The target is a putative endonuclease from Sphingobacterium.

Target sequence, possibly a single domain of the protein: MYFVYVLYSSALDRYYVGYTSDLFDRLKKHNNHHRGFTGRTSDWRIVYTEIYEEKLQAMDREQEIKSWKSRKRLINLISSAGSGHSD

Starting nanobody, numbered sequentially along the chain: DVQLVESGGGLVQAGGSLRLSCAASGFTFSRYIMYWGRQAPGKGREWVSGIQHDGSRTAYAKSVKGRFTISRDNAKNTLYLQMNNLKPEDTALYYCARPPLGPDDSEYWGQGTQVTVSS

All structures and binding effects here are computed predictions, and experiments might show something different.

The first round changes binder Gln52 to Phe in CDR2, and computed binding goes down sharply. The glutamine hydrogen-bonds to the backbone of target Thr49 and Ile51 and rests against Glu50, all within one strand. With phenylalanine, the binder cannot be placed reliably. A plausible cause is that the ring has no polar group to offer that backbone. Gln52 stays.

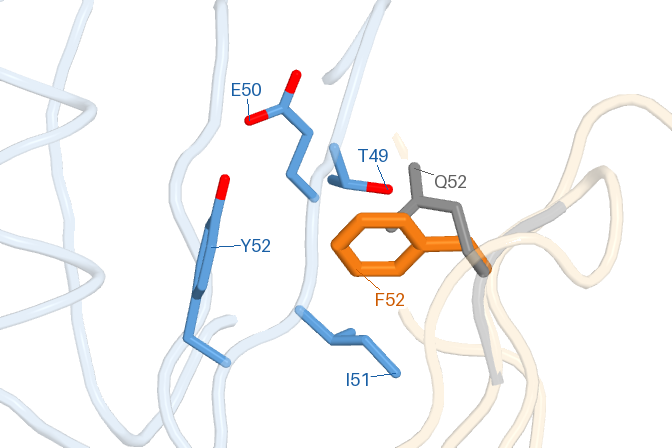
Binder Gln52 to Phe, laid onto the earlier pose, with the old side chain in gray, the new one in orange and target Thr49, Glu50, Ile51 and Tyr52 in blue. Each close-up shows one of several predicted models, with close polar atoms joined by dashes; the text follows the consensus of the predictions, so the two can differ.

Changing binder Ile51 to Leu, also in CDR2, leaves the modelled interaction about as strong as before. Either side chain only grazes the target's own Ile51, so moving the branch point of this hydrophobic residue probably alters little that the target encounters. The parent sequence, the best design so far, is retained.

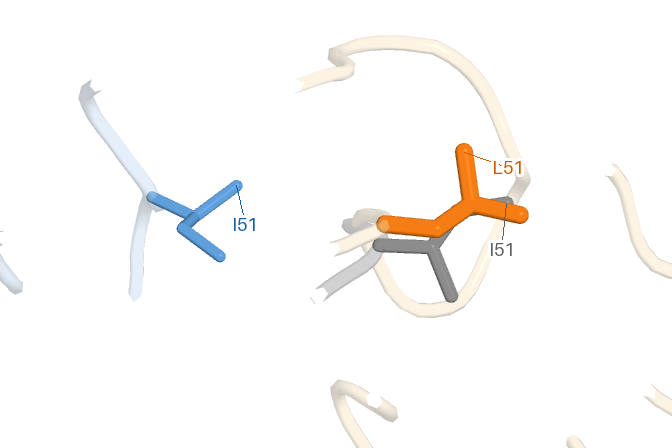
Binder Ile51 to Leu beside target Ile51.

In CDR3, binder Pro100 to Ala performs on a par with the parent sequence in silico. Proline lies against Phe24 in a target helix, and alanine keeps that contact. A small nonpolar surface seems sufficient here, even without the constraint of the proline ring. The change is not adopted.

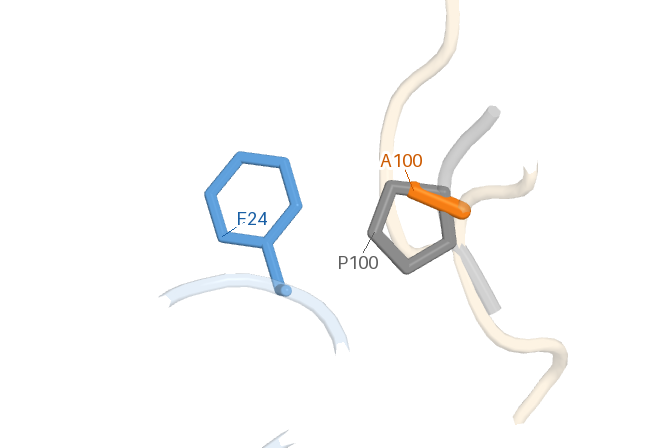
Binder Pro100 to Ala beside target Phe24.

The next round changes binder Gly50 to Thr in CDR2, and the variant is predicted to bind far more weakly. Glycine only brushes target Met1 and Ile51, yet threonine leaves the complex without a dependable pose. The position may need to be free of a side chain, either to let the target approach or to preserve the binder's local shape. Glycine is kept.

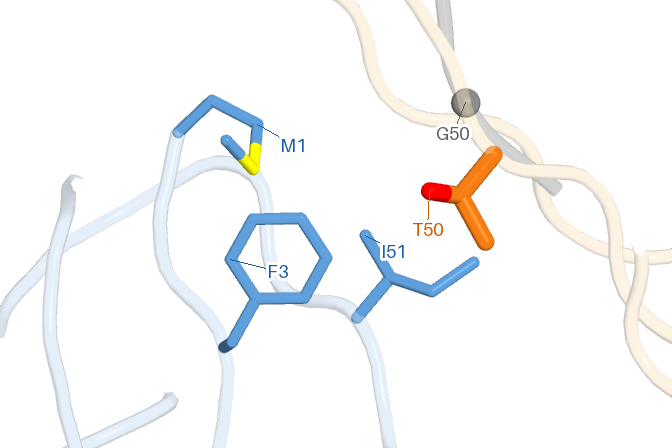
Binder Gly50 to Thr with target Met1, Phe3 and Ile51.

With binder Ser106 to Met in CDR3, computed binding is essentially unchanged. Neither residue makes a lasting contact with the target. The longer, more hydrophobic methionine apparently finds no surface to bury itself against, and serine remains.

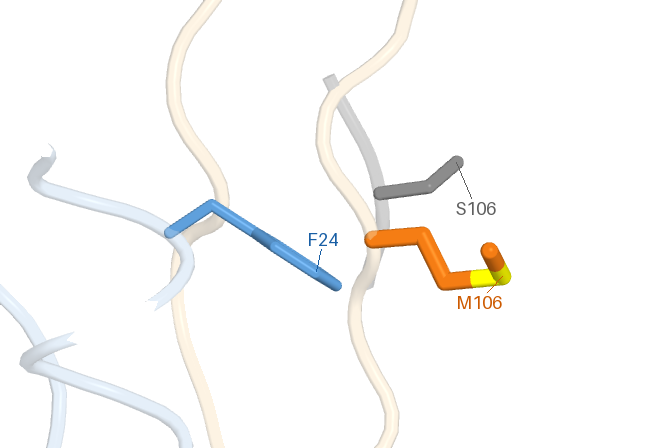
Binder Ser106 to Met, shown with target Phe24.

Changing binder Gln52 to Tyr gives a design predicted to bind about as tightly as the parent sequence. Tyrosine lies against target Glu50 and Ile51 and keeps the hydrogen bond to the Ile51 backbone, though not the one to Thr49. The pose shifts: binder Tyr35 now hydrogen-bonds to target Thr49 and meets Phe3 and Ile51, while binder Ile33 and His53 lose their packing against target Thr49 and Ala81, respectively. These gains and losses appear to balance. The contrast with phenylalanine suggests that a ring is acceptable if it carries a donor that reaches the target backbone. The parent sequence keeps glutamine.

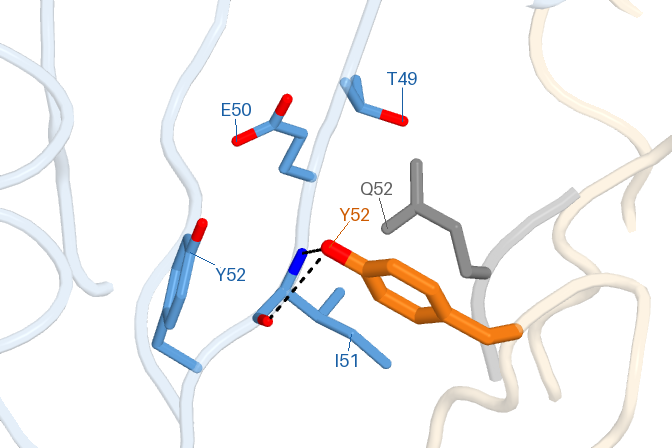
Binder Gln52 to Tyr with target Thr49, Glu50, Ile51 and Tyr52.

Binder Ala59 to Lys, in CDR2, underperforms in silico by a wide margin. The alanine methyl group sits among target Met1, Ile51 and Glu53, whereas the lysine variant has no well-defined binding arrangement. Although Glu53 offers an opposite charge, there may be too little room for a long side chain to exploit it. The change is discarded.

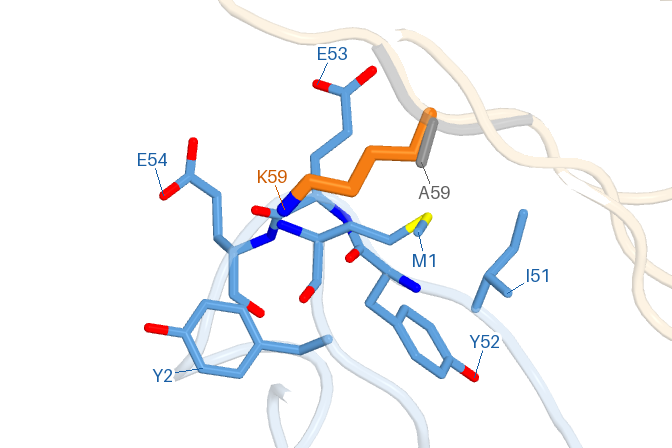
Binder Ala59 to Lys, laid onto the earlier pose, with target residues including Met1, Ile51 and Glu53.

When a round changes binder Glu107 to Pro in CDR3, the modelled interaction gets stronger. Glutamate hardly reaches target Phe24, but proline settles against it, and binder Arg31 gains a contact with target His85 elsewhere. A nonpolar ring is probably a better partner for phenylalanine than a carboxylate is, and proline may also steady the loop. Pro107 becomes part of the parent sequence.

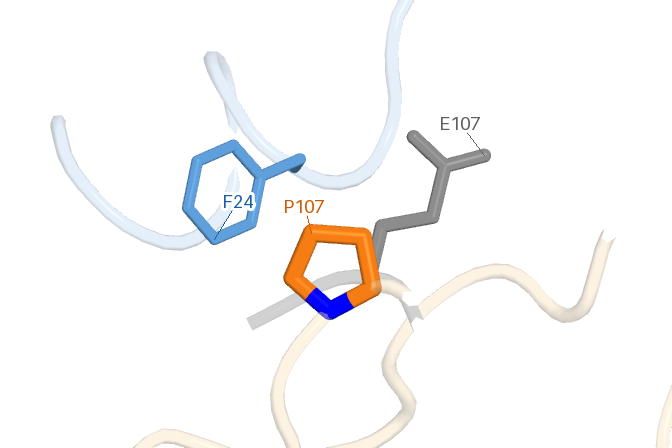
Binder Glu107 to Pro beside target Phe24.

On this background, binder Ala59 to Tyr makes computed binding fall steeply. Alanine rests against target Glu53 in the parent sequence, and no reliable pose emerges with tyrosine. That an aromatic residue fares like the charged lysine points to size as the shared difficulty. Alanine is retained.

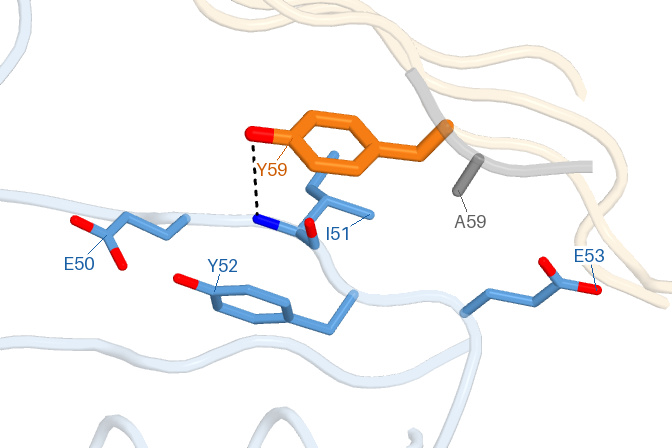
Binder Ala59 to Tyr with target Glu50, Ile51, Tyr52 and Glu53.

In CDR1, binder Tyr35 to Ile makes no appreciable difference to predicted binding. Tyrosine contacts target Met1, and isoleucine contacts both Met1 and Phe3, while binder Arg31 parts from target His85. Either an aromatic or an aliphatic side chain seems able to cover this hydrophobic patch. Tyr35 stays.

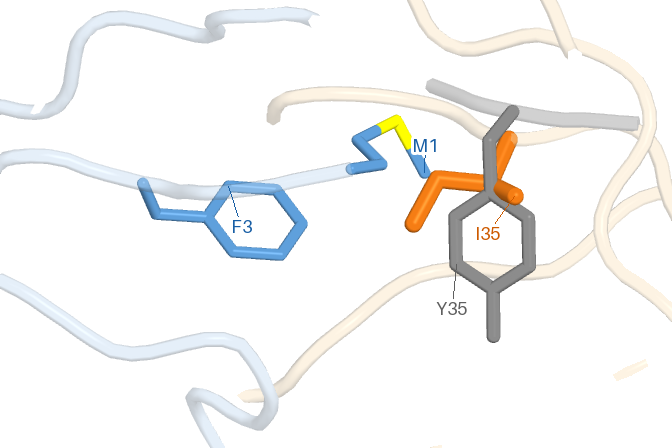
Binder Tyr35 to Ile with target Met1 and Phe3.

Changing binder Ala59 to Asn makes the modelled interaction much weaker. Where alanine fits against target Glu53, asparagine yields no trustworthy placement of the binder. Even a modest, neutral polar side chain thus behaves like lysine and tyrosine, which strengthens the inference that space is tight. The parent sequence is unchanged.

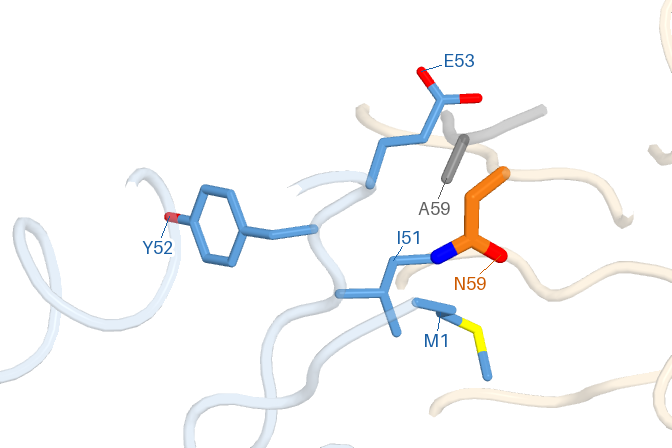
Binder Ala59 to Asn with target Met1, Ile51, Tyr52 and Glu53.

After binder Arg31 to Ser in CDR1, computed binding holds level. Arginine leans on target His85, while serine only skims Ala81, Gly82 and Ser83. The hydrogen bond from binder His53 to the target Ala81 backbone also disappears, as does the contact of binder Pro103 with target Arg45. These contacts, mostly near the target's C-terminus, seem to contribute little. The change is not carried forward.

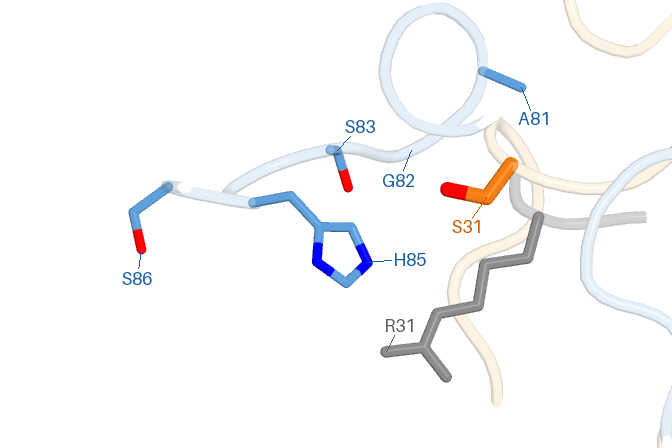
Binder Arg31 to Ser with target Ala81, Gly82, Ser83, His85 and Ser86.

Binder Gln52 to Thr gives a variant predicted to bind much more weakly. Glutamine reaches the backbone of target Thr49 and Ile51, but with threonine the pose is uncertain. Threonine can donate a hydrogen bond, yet its hydroxyl sits close to its own main chain. Taken with phenylalanine and tyrosine, this suggests that the position needs both a donor and the length to deliver it. Gln52 is kept.

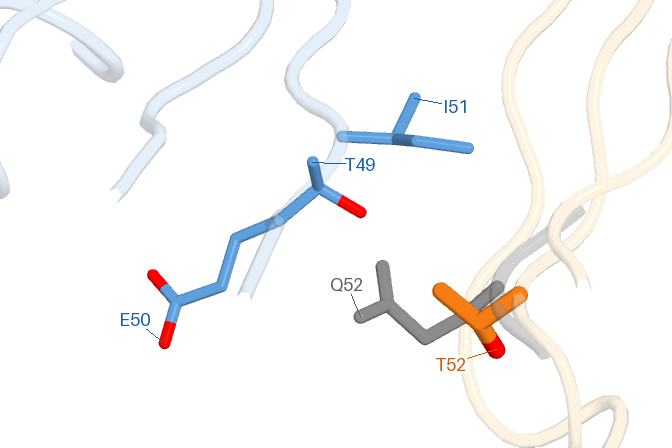
Binder Gln52 to Thr with target Thr49, Glu50 and Ile51.

Binder Pro103 to Asp, in CDR3, outperforms the parent sequence in silico by a wide margin. Proline simply lies against target Arg45, whereas aspartate forms a salt bridge with it. The surrounding loop also adjusts. The main-chain hydrogen bond with target Ile46 passes from binder Leu101 to Gly102, Leu101 gains contact with target Val47, and binder Pro99 moves from target Leu23 to Phe3. Binder Arg31 loses contact with target His85. The charge pair is the likeliest source of the gain, perhaps helped by the loop's new seating along the strand. Asp103 joins Pro107 in the parent sequence.

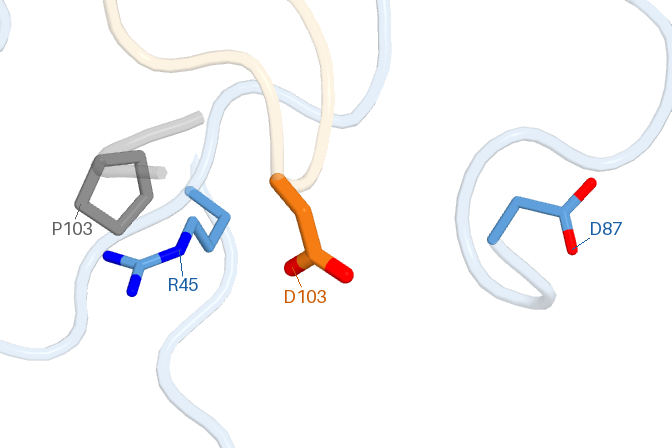
Binder Pro103 to Asp, with the old binder laid onto the new pose, beside target Arg45 and Asp87.

At the adjacent position, binder Asp104 to Asn leaves computed binding about where it was. Neither side chain engages the target consistently, so this negative charge appears dispensable. Binder Pro99 loses its contact with target Phe3 at no evident cost. Asp104 remains.

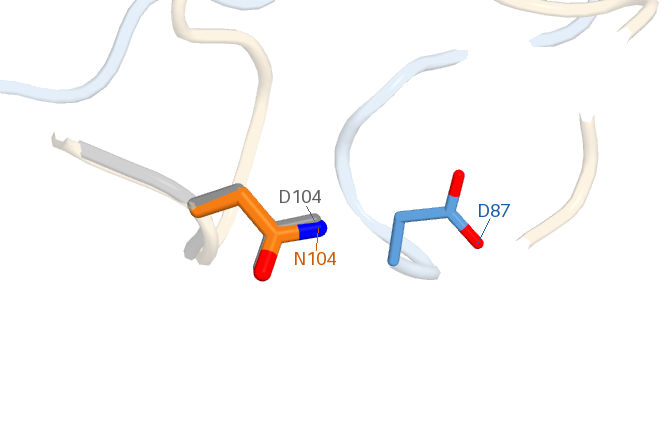
Binder Asp104 to Asn, shown with target Asp87.

With binder Gly102 to Tyr in CDR3, the modelled interaction gets weaker. The main-chain hydrogen bond to target Ile46 survives, and the ring adds contact with Val47. Binder Pro99 separates from target Phe3, but the same loss was harmless in the previous round, so the contacts do not readily explain the result. The loop may favor a conformation that glycine adopts more easily. Glycine is retained.

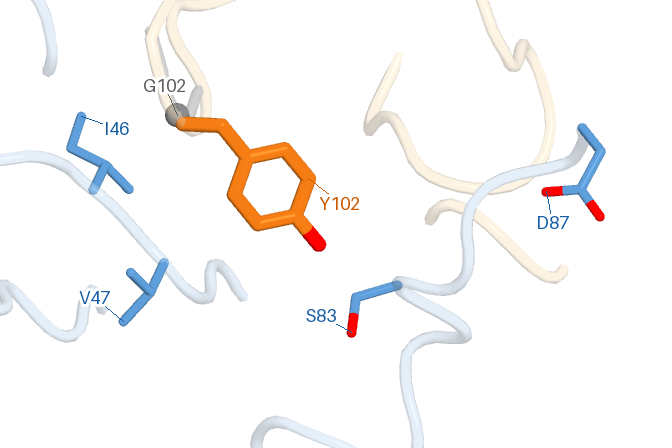
Binder Gly102 to Tyr with target Ile46, Val47, Ser83 and Asp87.

The next round changes binder Ile33 to Asn in CDR1, and computed binding goes down a long way. Isoleucine nestles against target Phe3, Thr49, Glu50 and Ile51. Asparagine exchanges that packing for hydrogen bonds to the backbone and side chain of Thr49. Binder Tyr35 gains contact with target Phe3 and Ile51, and binder Ala59 with target Met1, but binder Arg57 loses its hydrogen bond to the target Ile51 backbone and binder Pro99 leaves target Phe3. The new polar bonds probably cannot repay the loss of hydrophobic burial, since an amide must shed water to form them. Ile33 stays.

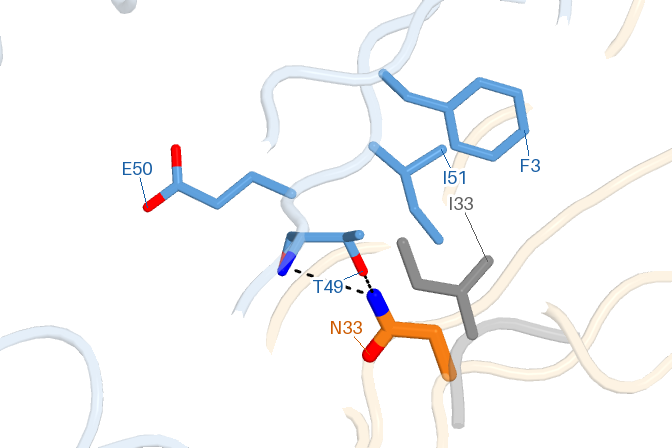
Binder Ile33 to Asn with target Phe3, Thr49, Glu50 and Ile51.

In CDR3, binder Leu101 to Lys underperforms in silico. Leucine covers target Ile46 and Val47, while lysine makes only glancing contact with these and with Ala81 and Ser83. New contacts of binder Pro100 with target Ile46, and of binder Ser106 with target Phe24, do not make up the difference. This nonpolar stretch of strand presumably suits leucine better than a charged side chain, and the change is dropped.

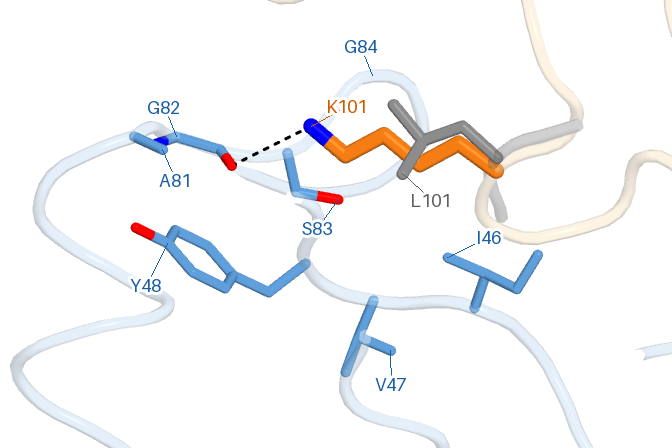
Binder Leu101 to Lys with target residues including Ile46, Val47, Ala81 and Ser83.

Changing binder Thr58 to Pro in CDR2 produces a design predicted to bind more weakly. Both residues make only marginal contact with target Glu53, and the losses appear nearby: binder Arg57 and Ala59 no longer sit against target Ile51, nor binder Lys65 against target Glu53. Proline restricts the backbone and removes an amide hydrogen, which may distort the segment that presents these residues. Threonine is kept.

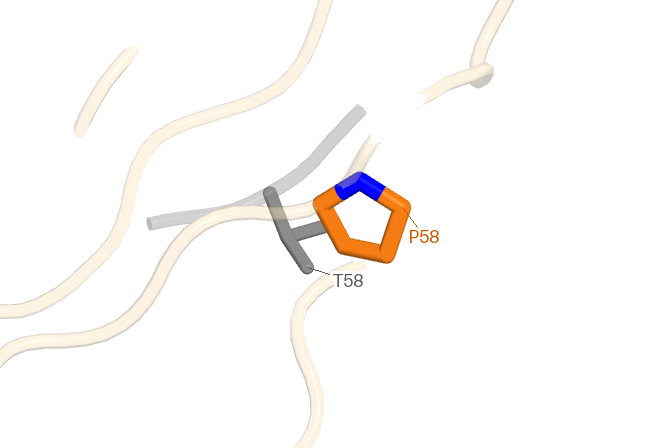
Binder Thr58 to Pro, with no target residue close enough to be drawn.

The best design overall carries Glu107 to Pro and Pro103 to Asp. It is predicted to bind far more tightly than the starting nanobody, although confidence in its modelled interface is only moderate.

Final sequence: DVQLVESGGGLVQAGGSLRLSCAASGFTFSRYIMYWGRQAPGKGREWVSGIQHDGSRTAYAKSVKGRFTISRDNAKNTLYLQMNNLKPEDTALYYCARPPLGDDDSPYWGQGTQVTVSS

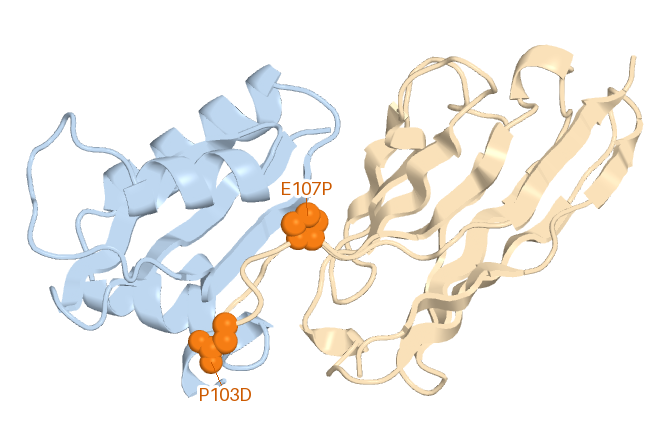
The whole final complex, with the target in pale blue, the binder in pale orange and the changed side chains, Asp103 and Pro107, as orange spheres.

The predictions favor a binder that follows the target from Arg45 to Glu53, bonding to its backbone and covering the hydrophobic residues nearby. At binder position 33 they favor a hydrophobic side chain such as isoleucine against target Phe3 and Ile51, and at position 52 a donor long enough to reach the strand backbone, such as glutamine or tyrosine. In CDR3 they favor Asp103 opposite target Arg45, nonpolar Leu101 over target Ile46 and Val47, and compact nonpolar residues at positions 100 and 107 against target Phe24. Binder Arg57 bonds to the target Ile51 backbone, and binder Tyr60 and Lys65 engage target Glu53, though none of these was varied.

The predictions disfavor added bulk at binder Gly50, Ala59 and Gly102, polar or charged replacements for Ile33 and Leu101, a short or donor-free side chain at position 52, and proline at position 58. The changes tried at binder positions 31, 35, 51, 100, 104 and 106 make little difference to computed binding, which suggests some freedom at those sites.